# Designing a minibinder against mycothiol acetyltransferase

The starting design is a 91-residue helical minibinder that meets its target, mycothiol acetyltransferase from Halobacteria, mainly through its second helix.

Target sequence: MNVREADEGDIEGIRGVARRSWERDSPEILSRETIVETVEEWYGPDRLAFDIGSDDAHVLVASGNDGVIGFAHAVGESGTGTLLRLYVDPEYRDRGVGTRLLEAVCGALADGGCTDVEAMVLEANKPGNAFYRGFGFEPDRESETTIGGDAYDEVVYTLTL

Starting binder: SKYMEEEKKKVLRKQEKLVEEMVELAKKDPNFSYKMARLMWDFKGYVHVAVKNFGDKEAAEGVIEALRKFLENYPQYKDHLQEALEKLEAL

A model of the two together, with the target as the first chain:
């Protein structure tokens, strides 16, 4: 497994991981059509190309023998990093892939001048909450997000870099 | 084509909605936050898509005006969004 900066050749692999992760982890009320539309909207090729090409964004991939098996996307704003996405292919979980990605992206944010990073996790996503706490994130506050027109509770986590 | 006009309208509506969400968030909390960072990044992404694929300044005038007004009211976000505004204005 190799963790590295993404390039445009990784776009289809990233989209595949995102789709599989949403299909496994989404709230049960989301239809498959809604999942497909959301992934196409948020992970369209032109959107990912913009993210990968931006100096203020960090898009990292974990690549294995079968291609991209995970990715992380973060941006730095005013000394605070925001972890926008962290996904590991469901078939490759429990192998330290997520930890390696998170370590690498936090390193990139710190190198860019960030002193802390925020991440958000749906409150109902128990494995995600345990993952961030186990890494060293502290719960900071509660918030709310909308997916497919419905509201969901979130926890905002912070980590000092 | 009719397909391209529909896609352009969808992208424009999304840009308008994102500016509205940024305004609503800034009214509740003018400090920089995780939610504002996500909204601004999403907006910049949709500007990139619109500029790359549609190139229609007249259709973007509503978004341009809304963004100018937002930045006049909340100048702390100017450095984050000025490039996106300039890209739309250069259409």
């Amino acid at each position: 497994m190799n963790v590295r900066e993404a390039d445009e050749g990784d776009i289809e692999g990233i989209r595949g991981v995102a789709r599989r992760s949403w299909e496994r982890d989404s709230p049960e009320i989301l239809s498959r059509e809604t999942i497909v539309e959301t992934v196409e909207e948020w992970y369209g090729p032109d959107r990912l190309a913009f993210d990968i090409g931006s100096d203020d964004a960090h898009v990292l991939v974990a690549s294995g023998n079968d291609g991209v098996i995970g990715f992380a996307h973060a941006v730095g704003e005013s000394g605070t990093g925001t972890l926008l996405r962290l996904y590991v292919d469901p078939e490759y979980r429990d192998r330290g892939v997520g930890t390696r990605l998170l370590e690498a992206v936090c390193g990139a944010l710190a190198d860019g001048g960030c002193t802390d990073v925020e991440a958000m996790v749906l409150e109902a996503n128990k494995p995600g909450n345990a993952f961030y706490r186990g890494f060293g994130f502290e719960p900071d506050r509660e918030s709310e997000t909308t997916i497919g027109g419905d509201a969901y509770d979130e926890v905002v986590y912070t980590l000092t870099l | 084509s009719k397909y391209m006009e529909e896609e352009k309208k969808k992208v424009l509506r999304k840009q308008e909605k994102l500016v509205e969400e940024m305004v609503e968030l800034a009214k509740k909390d003018p400090n920089f936050s995780y939610k504002m960072a996500r909204l601004m990044w999403d907006f910049k992404g949709y500007v990139h898509v619109a500029v790359k694929n549609f190139g229609d300044k007249e259709a973007a005038e509503g978004v341009i005006e809304a963004l100018r007004k937002f930045l006049e009211n909340y100048p702390q976000y100017k450095d984050h969004l000025q490039e996106a505004l300039e890209k739309l204005e250069a259409l």

Binder Trp41 nestles among target Phe50, Ser54, Asp56, Ala57, His73, Val75 and Leu84, and hydrogen-bonds to Asp51. On one side, binder Tyr34 and Lys35 reach the target's strands. On the other, binder Lys14, Asp42 and Lys52 pair with charges on its helices.

Every structure and outcome here is computed, and none is measured. Each mutant is compared with the parent sequence, meaning the best design so far.

## Charges facing the target's helices

Binder Lys14 forms a salt bridge with target Glu41. What does K14W do?

Result: The predicted effect is strongly negative, and the binder has no reliable placement. Tryptophan cannot replace the charge pairing, and its bulk may add to the problem.

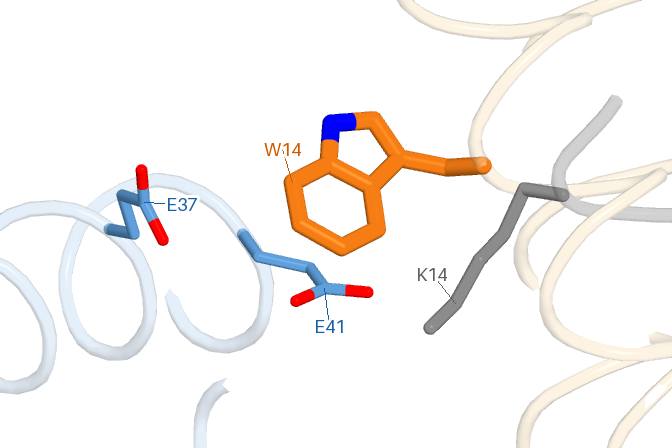
K14W near target Glu37 and Glu41, with the old side chain gray, the new one orange and target residues blue. Here and below, any dashes link polar atoms that lie close in one sampled model; a bond that most other predictions lack is treated as absent in the text.

Binder Asp42 pairs with target Arg47, while binder Lys52 lies against target Asp46 in a salt bridge. How do D42P and K52R fare together?

Result: The modelled interaction gets weaker. Arg52 keeps its bridge, but Pro42 only grazes target Arg47, and binder Trp41 and Tyr46 lose hydrogen bonds. Proline removes a charge and tends to distort helices, making it the likelier cause, though neither substitution is tested alone.

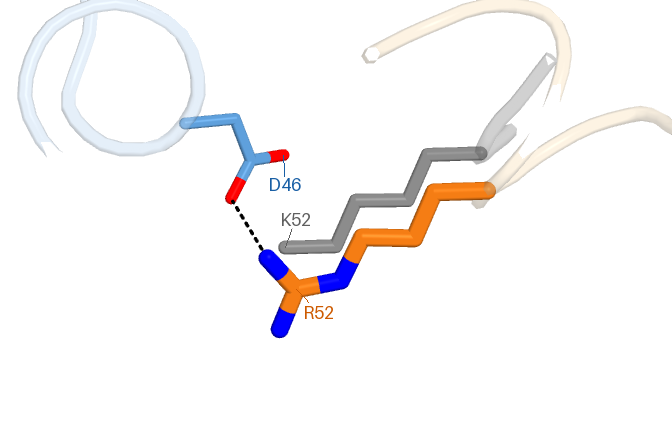
K52R beside target Asp46.

## Helix 2 against the target's strands

Binder Lys35 hydrogen-bonds to target Ser143 and the backbone of Glu144. What follows from K35Q?

Result: It is expected to help, and the mutant becomes the parent sequence. Gln35 bonds to target Ser143 and Glu154. Binder Tyr34 gains contact with target Ala119 and hydrogen bonds with Leu83 and Glu118, suggesting that the shorter, neutral side chain lets this end of the helix settle better.

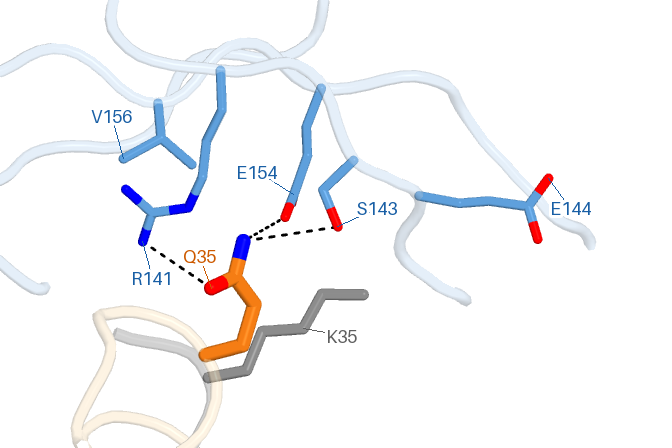
K35Q among target Arg141, Ser143, Glu144, Glu154 and Val156.

Binder Tyr34 now rests against target Thr82, Glu118, Ala119 and Met120, with those hydrogen bonds to Leu83 and Glu118. How does Y34N compare?

Result: The predicted effect is negative. Asn34 bonds to target Thr82 and Glu118 but loses Ala119 and Met120, and binder Gln35 lets go of target Glu154. A small amide probably cannot replace the ring's broad surface.

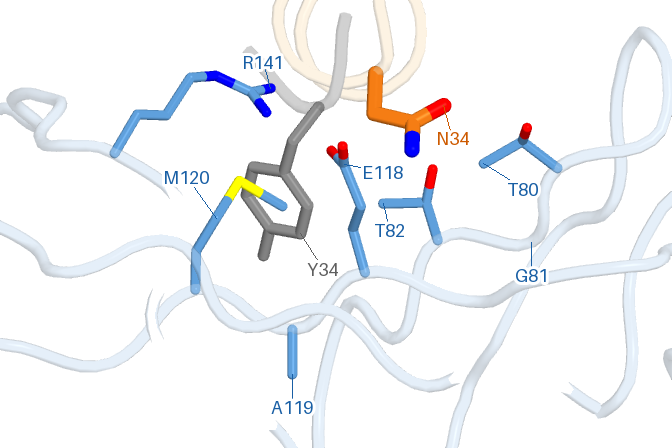
Y34N near target Thr82, Glu118, Ala119 and Met120.

## Polar contacts around the central tryptophan

Binder Lys14 and Asp42 pair with target Glu41 and Arg47, respectively. What happens with K14F plus D42E?

Result: The pair is expected to hurt. Glu42 bridges to target Arg47 and Arg85 and touches Trp42, while Phe14 meets target Glu41 without a charge. Binder Trp41 also loses target His73. Losing the lysine's bridge could explain both mutants at position 14, but the two effects here cannot be separated.

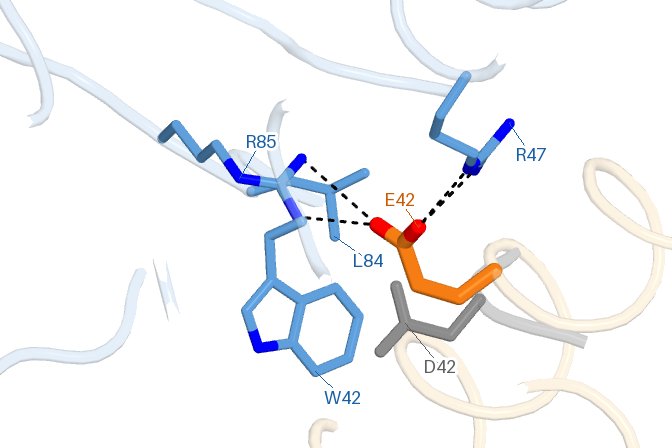
D42E with target Trp42, Arg47, Leu84 and Arg85.

Binder Met40 only brushes target Glu77. What is the effect of M40K?

Result: The modelled interaction weakens. Lys40 forms a salt bridge with target Glu77, but binder Lys14 loses its own bridge and binder Trp41 loses target His73. The new pairing may pull the binder away from more useful contacts.

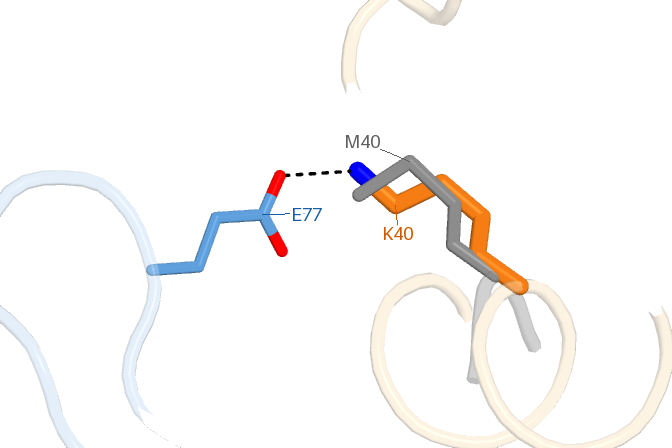
M40K beside target Glu77.

Binder Asn53 hydrogen-bonds to target Asp46. What about N53D?

Result: This substitution is predicted to be harmful. Asp53 puts a negative charge close to target Asp46, probably replacing a hydrogen bond with repulsion.

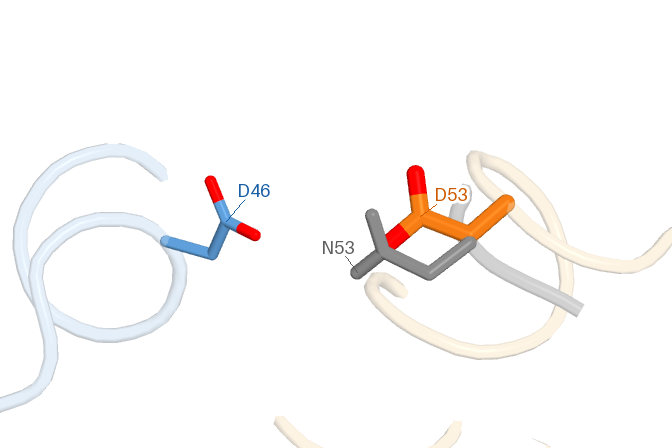
N53D beside target Asp46.

## The faces presented by helix 2

Binder Tyr34 still covers the target patch around Thr82 and Met120. How does Y34R fare there?

Result: The modelled interaction gets much weaker. Arg34 touches target Thr80 and bridges to Asp116 and Glu118, leaving the ring's contacts with Thr82, Ala119 and Met120 behind. Charge pairing apparently cannot make up for that lost packing.

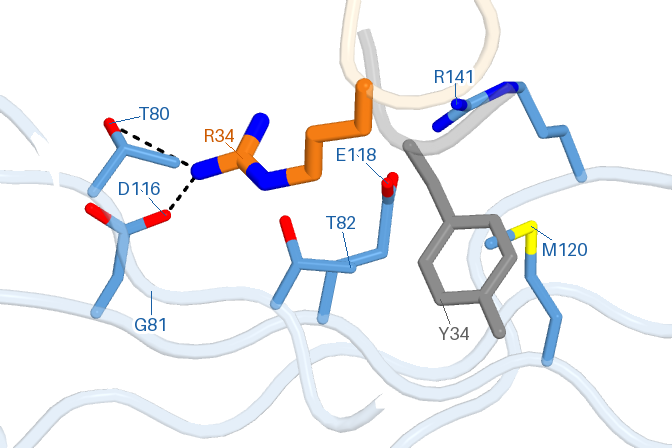
Y34R near target Thr80, Thr82, Asp116, Glu118 and Met120.

One turn beyond Tyr34 and its patch, binder Arg38 touches target Leu84 and hydrogen-bonds to Thr145. What do Y34E and R38I do together?

Result: They are expected to hurt badly, and no dependable pose emerges. Glu34 would lack the ring and bring a like charge near target Glu118, while Ile38 cannot make the side-chain hydrogen bond. Either could contribute.

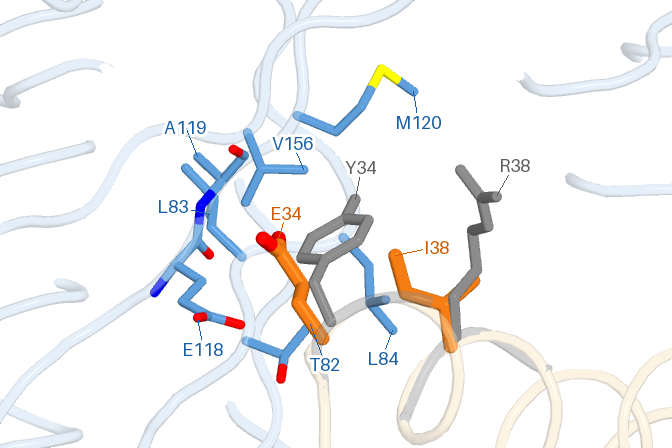
Y34E and R38I laid onto the earlier design's pose, near target Thr82, Leu84, Glu118 and Met120.

Binder Tyr46 hydrogen-bonds to target Glu41, and binder His48 leans on target Phe50. What comes of Y46F with H48R?

Result: The predicted effect is severely negative, with the binder's position left uncertain. Phe46 lacks the bonding hydroxyl, and Arg48 trades a compact ring for a long, charged chain. Their separate roles remain unknown.

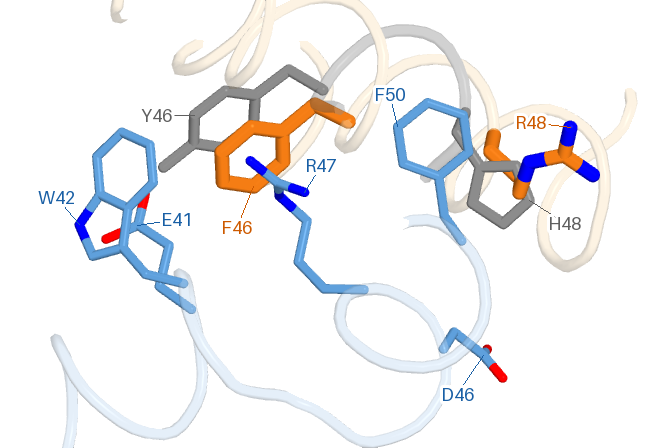
H48R and Y46F near target Glu41, Trp42, Asp46, Arg47 and Phe50.

## Residues near target Phe50

Binder Gly45 makes only faint contact with target Arg47 and Phe50. What does G45F change?

Result: The modelled interaction gets stronger, so G45F joins the parent sequence. Phe45 lies against target Asp46, Arg47 and Phe50, likely filling space that glycine leaves empty. Binder Tyr34 gains target Leu84 while giving up its Leu83 bond and its packing against Glu118.

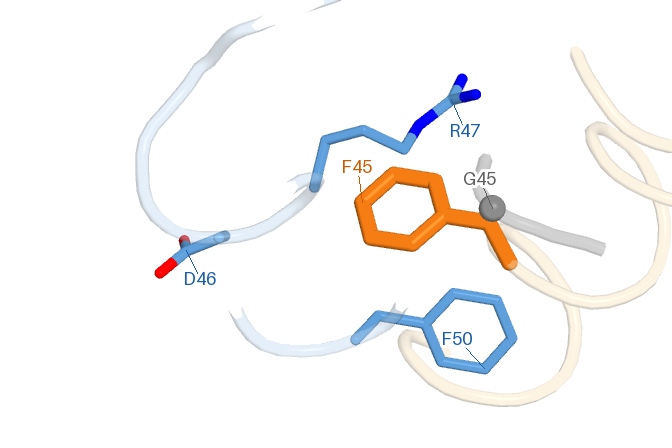
G45F against target Asp46, Arg47 and Phe50.

Binder Ala50 has no lasting contact with the target. What is predicted for A50G?

Result: The substitution is expected to hurt. Gly50 makes no steady contact either. Binder Pro30 and Ser33 gain bonds to target Arg141, but binder Lys14 loses its bridge and Tyr34 loses target Leu84. Local contacts offer no explanation, though glycine may loosen the helix.

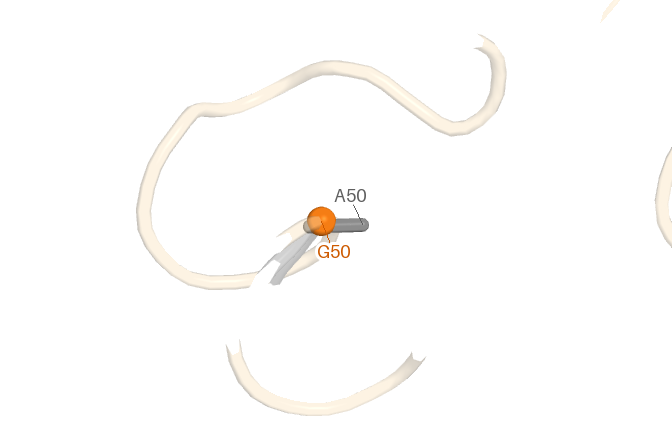
A50G, with no target residue close enough to be drawn.

Binder Phe45 spans target Asp46, Arg47 and Phe50. How does F45L compare?

Result: It is predicted to be very harmful. The binder shifts, and Leu45 retains only target Arg47. Together with the glycine comparison, this suggests that the site rewards a broad, flat ring more than hydrophobicity alone.

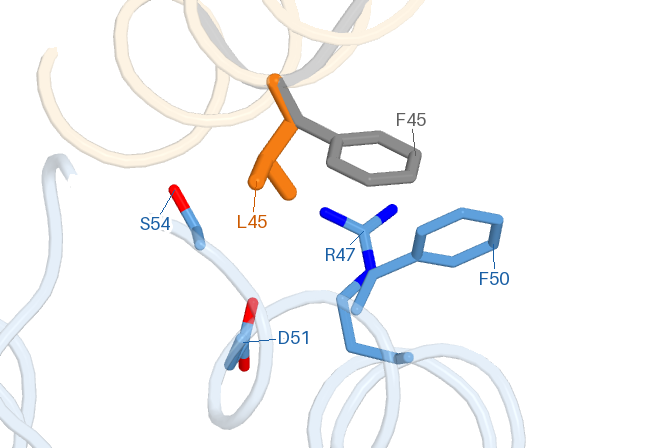
F45L with the old binder laid onto the new pose, near target Arg47, Phe50, Asp51 and Ser54.

## The loop and the start of helix 2

Binder Phe32, in the loop, now touches target Thr80, while binder Ala50 has no steady partner. What happens when F32R accompanies A50G?

Result: The predicted effect is positive, and both substitutions enter the parent sequence. Arg32 lightly contacts target Arg141, Ser143 and Glu144, while Gly50 still has no partner. Binder Tyr34 gains packing against target Glu118 and Val156. Since A50G alone is unfavorable in the same parent, F32R probably supplies the benefit, perhaps by helping Tyr34 settle, although it is never tested alone.

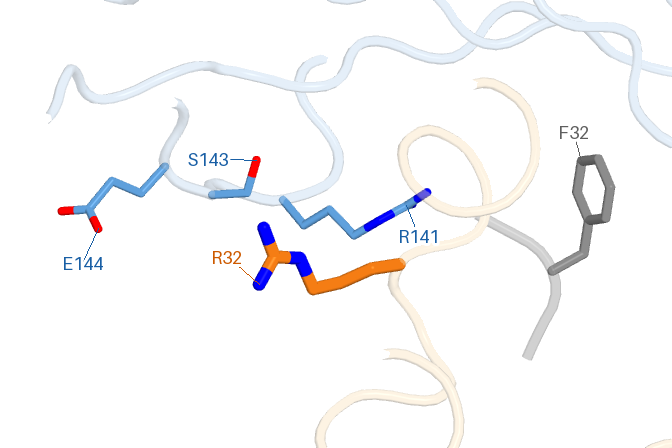
F32R with the old binder laid onto the new pose, near target Arg141, Ser143 and Glu144.

Binder Arg38 now skims target Leu84, Met120, Thr145 and Glu154, and binder Asp42 bridges to target Arg47. How do R38H and D42Q fare?

Result: The modelled interaction becomes far weaker. His38 rests on target Leu84, but Gln42 only grazes target Trp42 and Arg47, and binder Tyr34 loses its newly gained contacts. The missing salt bridge is a plausible cause, though His38 may share responsibility.

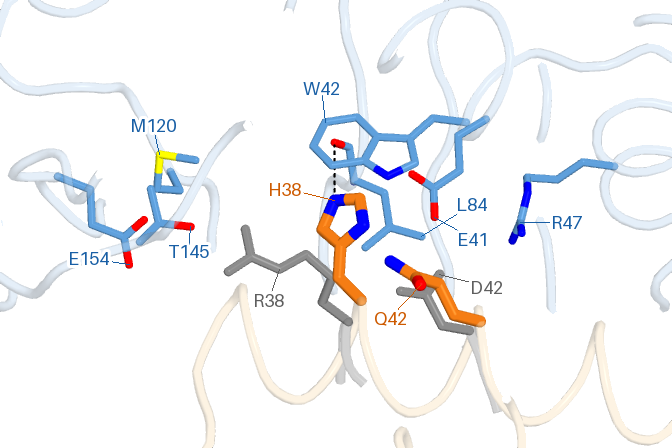
R38H and D42Q near target Trp42, Arg47, Leu84, Met120, Thr145 and Glu154.

## What this target wants

The best design carries F32R, K35Q, G45F and A50G. Its modelled interface is confident, and it is predicted to be far better than the start.

Final binder: SKYMEEEKKKVLRKQEKLVEEMVELAKKDPNRSYQMARLMWDFKFYVHVGVKNFGDKEAAEGVIEALRKFLENYPQYKDHLQEALEKLEAL

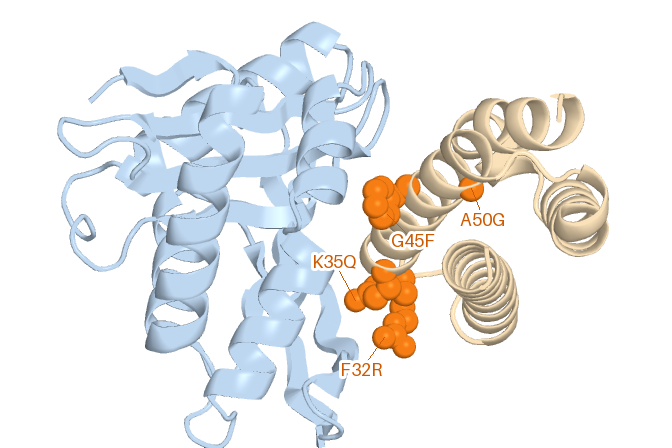
The final complex, with the target pale blue, the binder pale orange and side chains that differ from the start as orange spheres.

The predictions favor a row of aromatic side chains along binder helix 2. Tyr34 covers the strand patch around target Met120, and Phe45 lies across target Asp46, Arg47 and Phe50. Between them, Trp41 holds its pocket, though no substitution tests it.

Around these rings, the models favor a positive binder Lys14 facing target Glu41, a negative binder Asp42 facing target Arg47, and a neutral binder Gln35 bonding to target Ser143. Arginine appears useful at binder position 32. Binder Arg38, Tyr46 and His48 are prudent to keep, although each is changed only in a double mutant.

The predictions argue against replacing the rings at binder positions 34 and 45, putting an aromatic residue at 14, removing the charge at 42, placing an acid near target Asp46, or introducing Gly50 by itself. A new salt bridge is no guarantee of a predicted gain when it costs contacts elsewhere.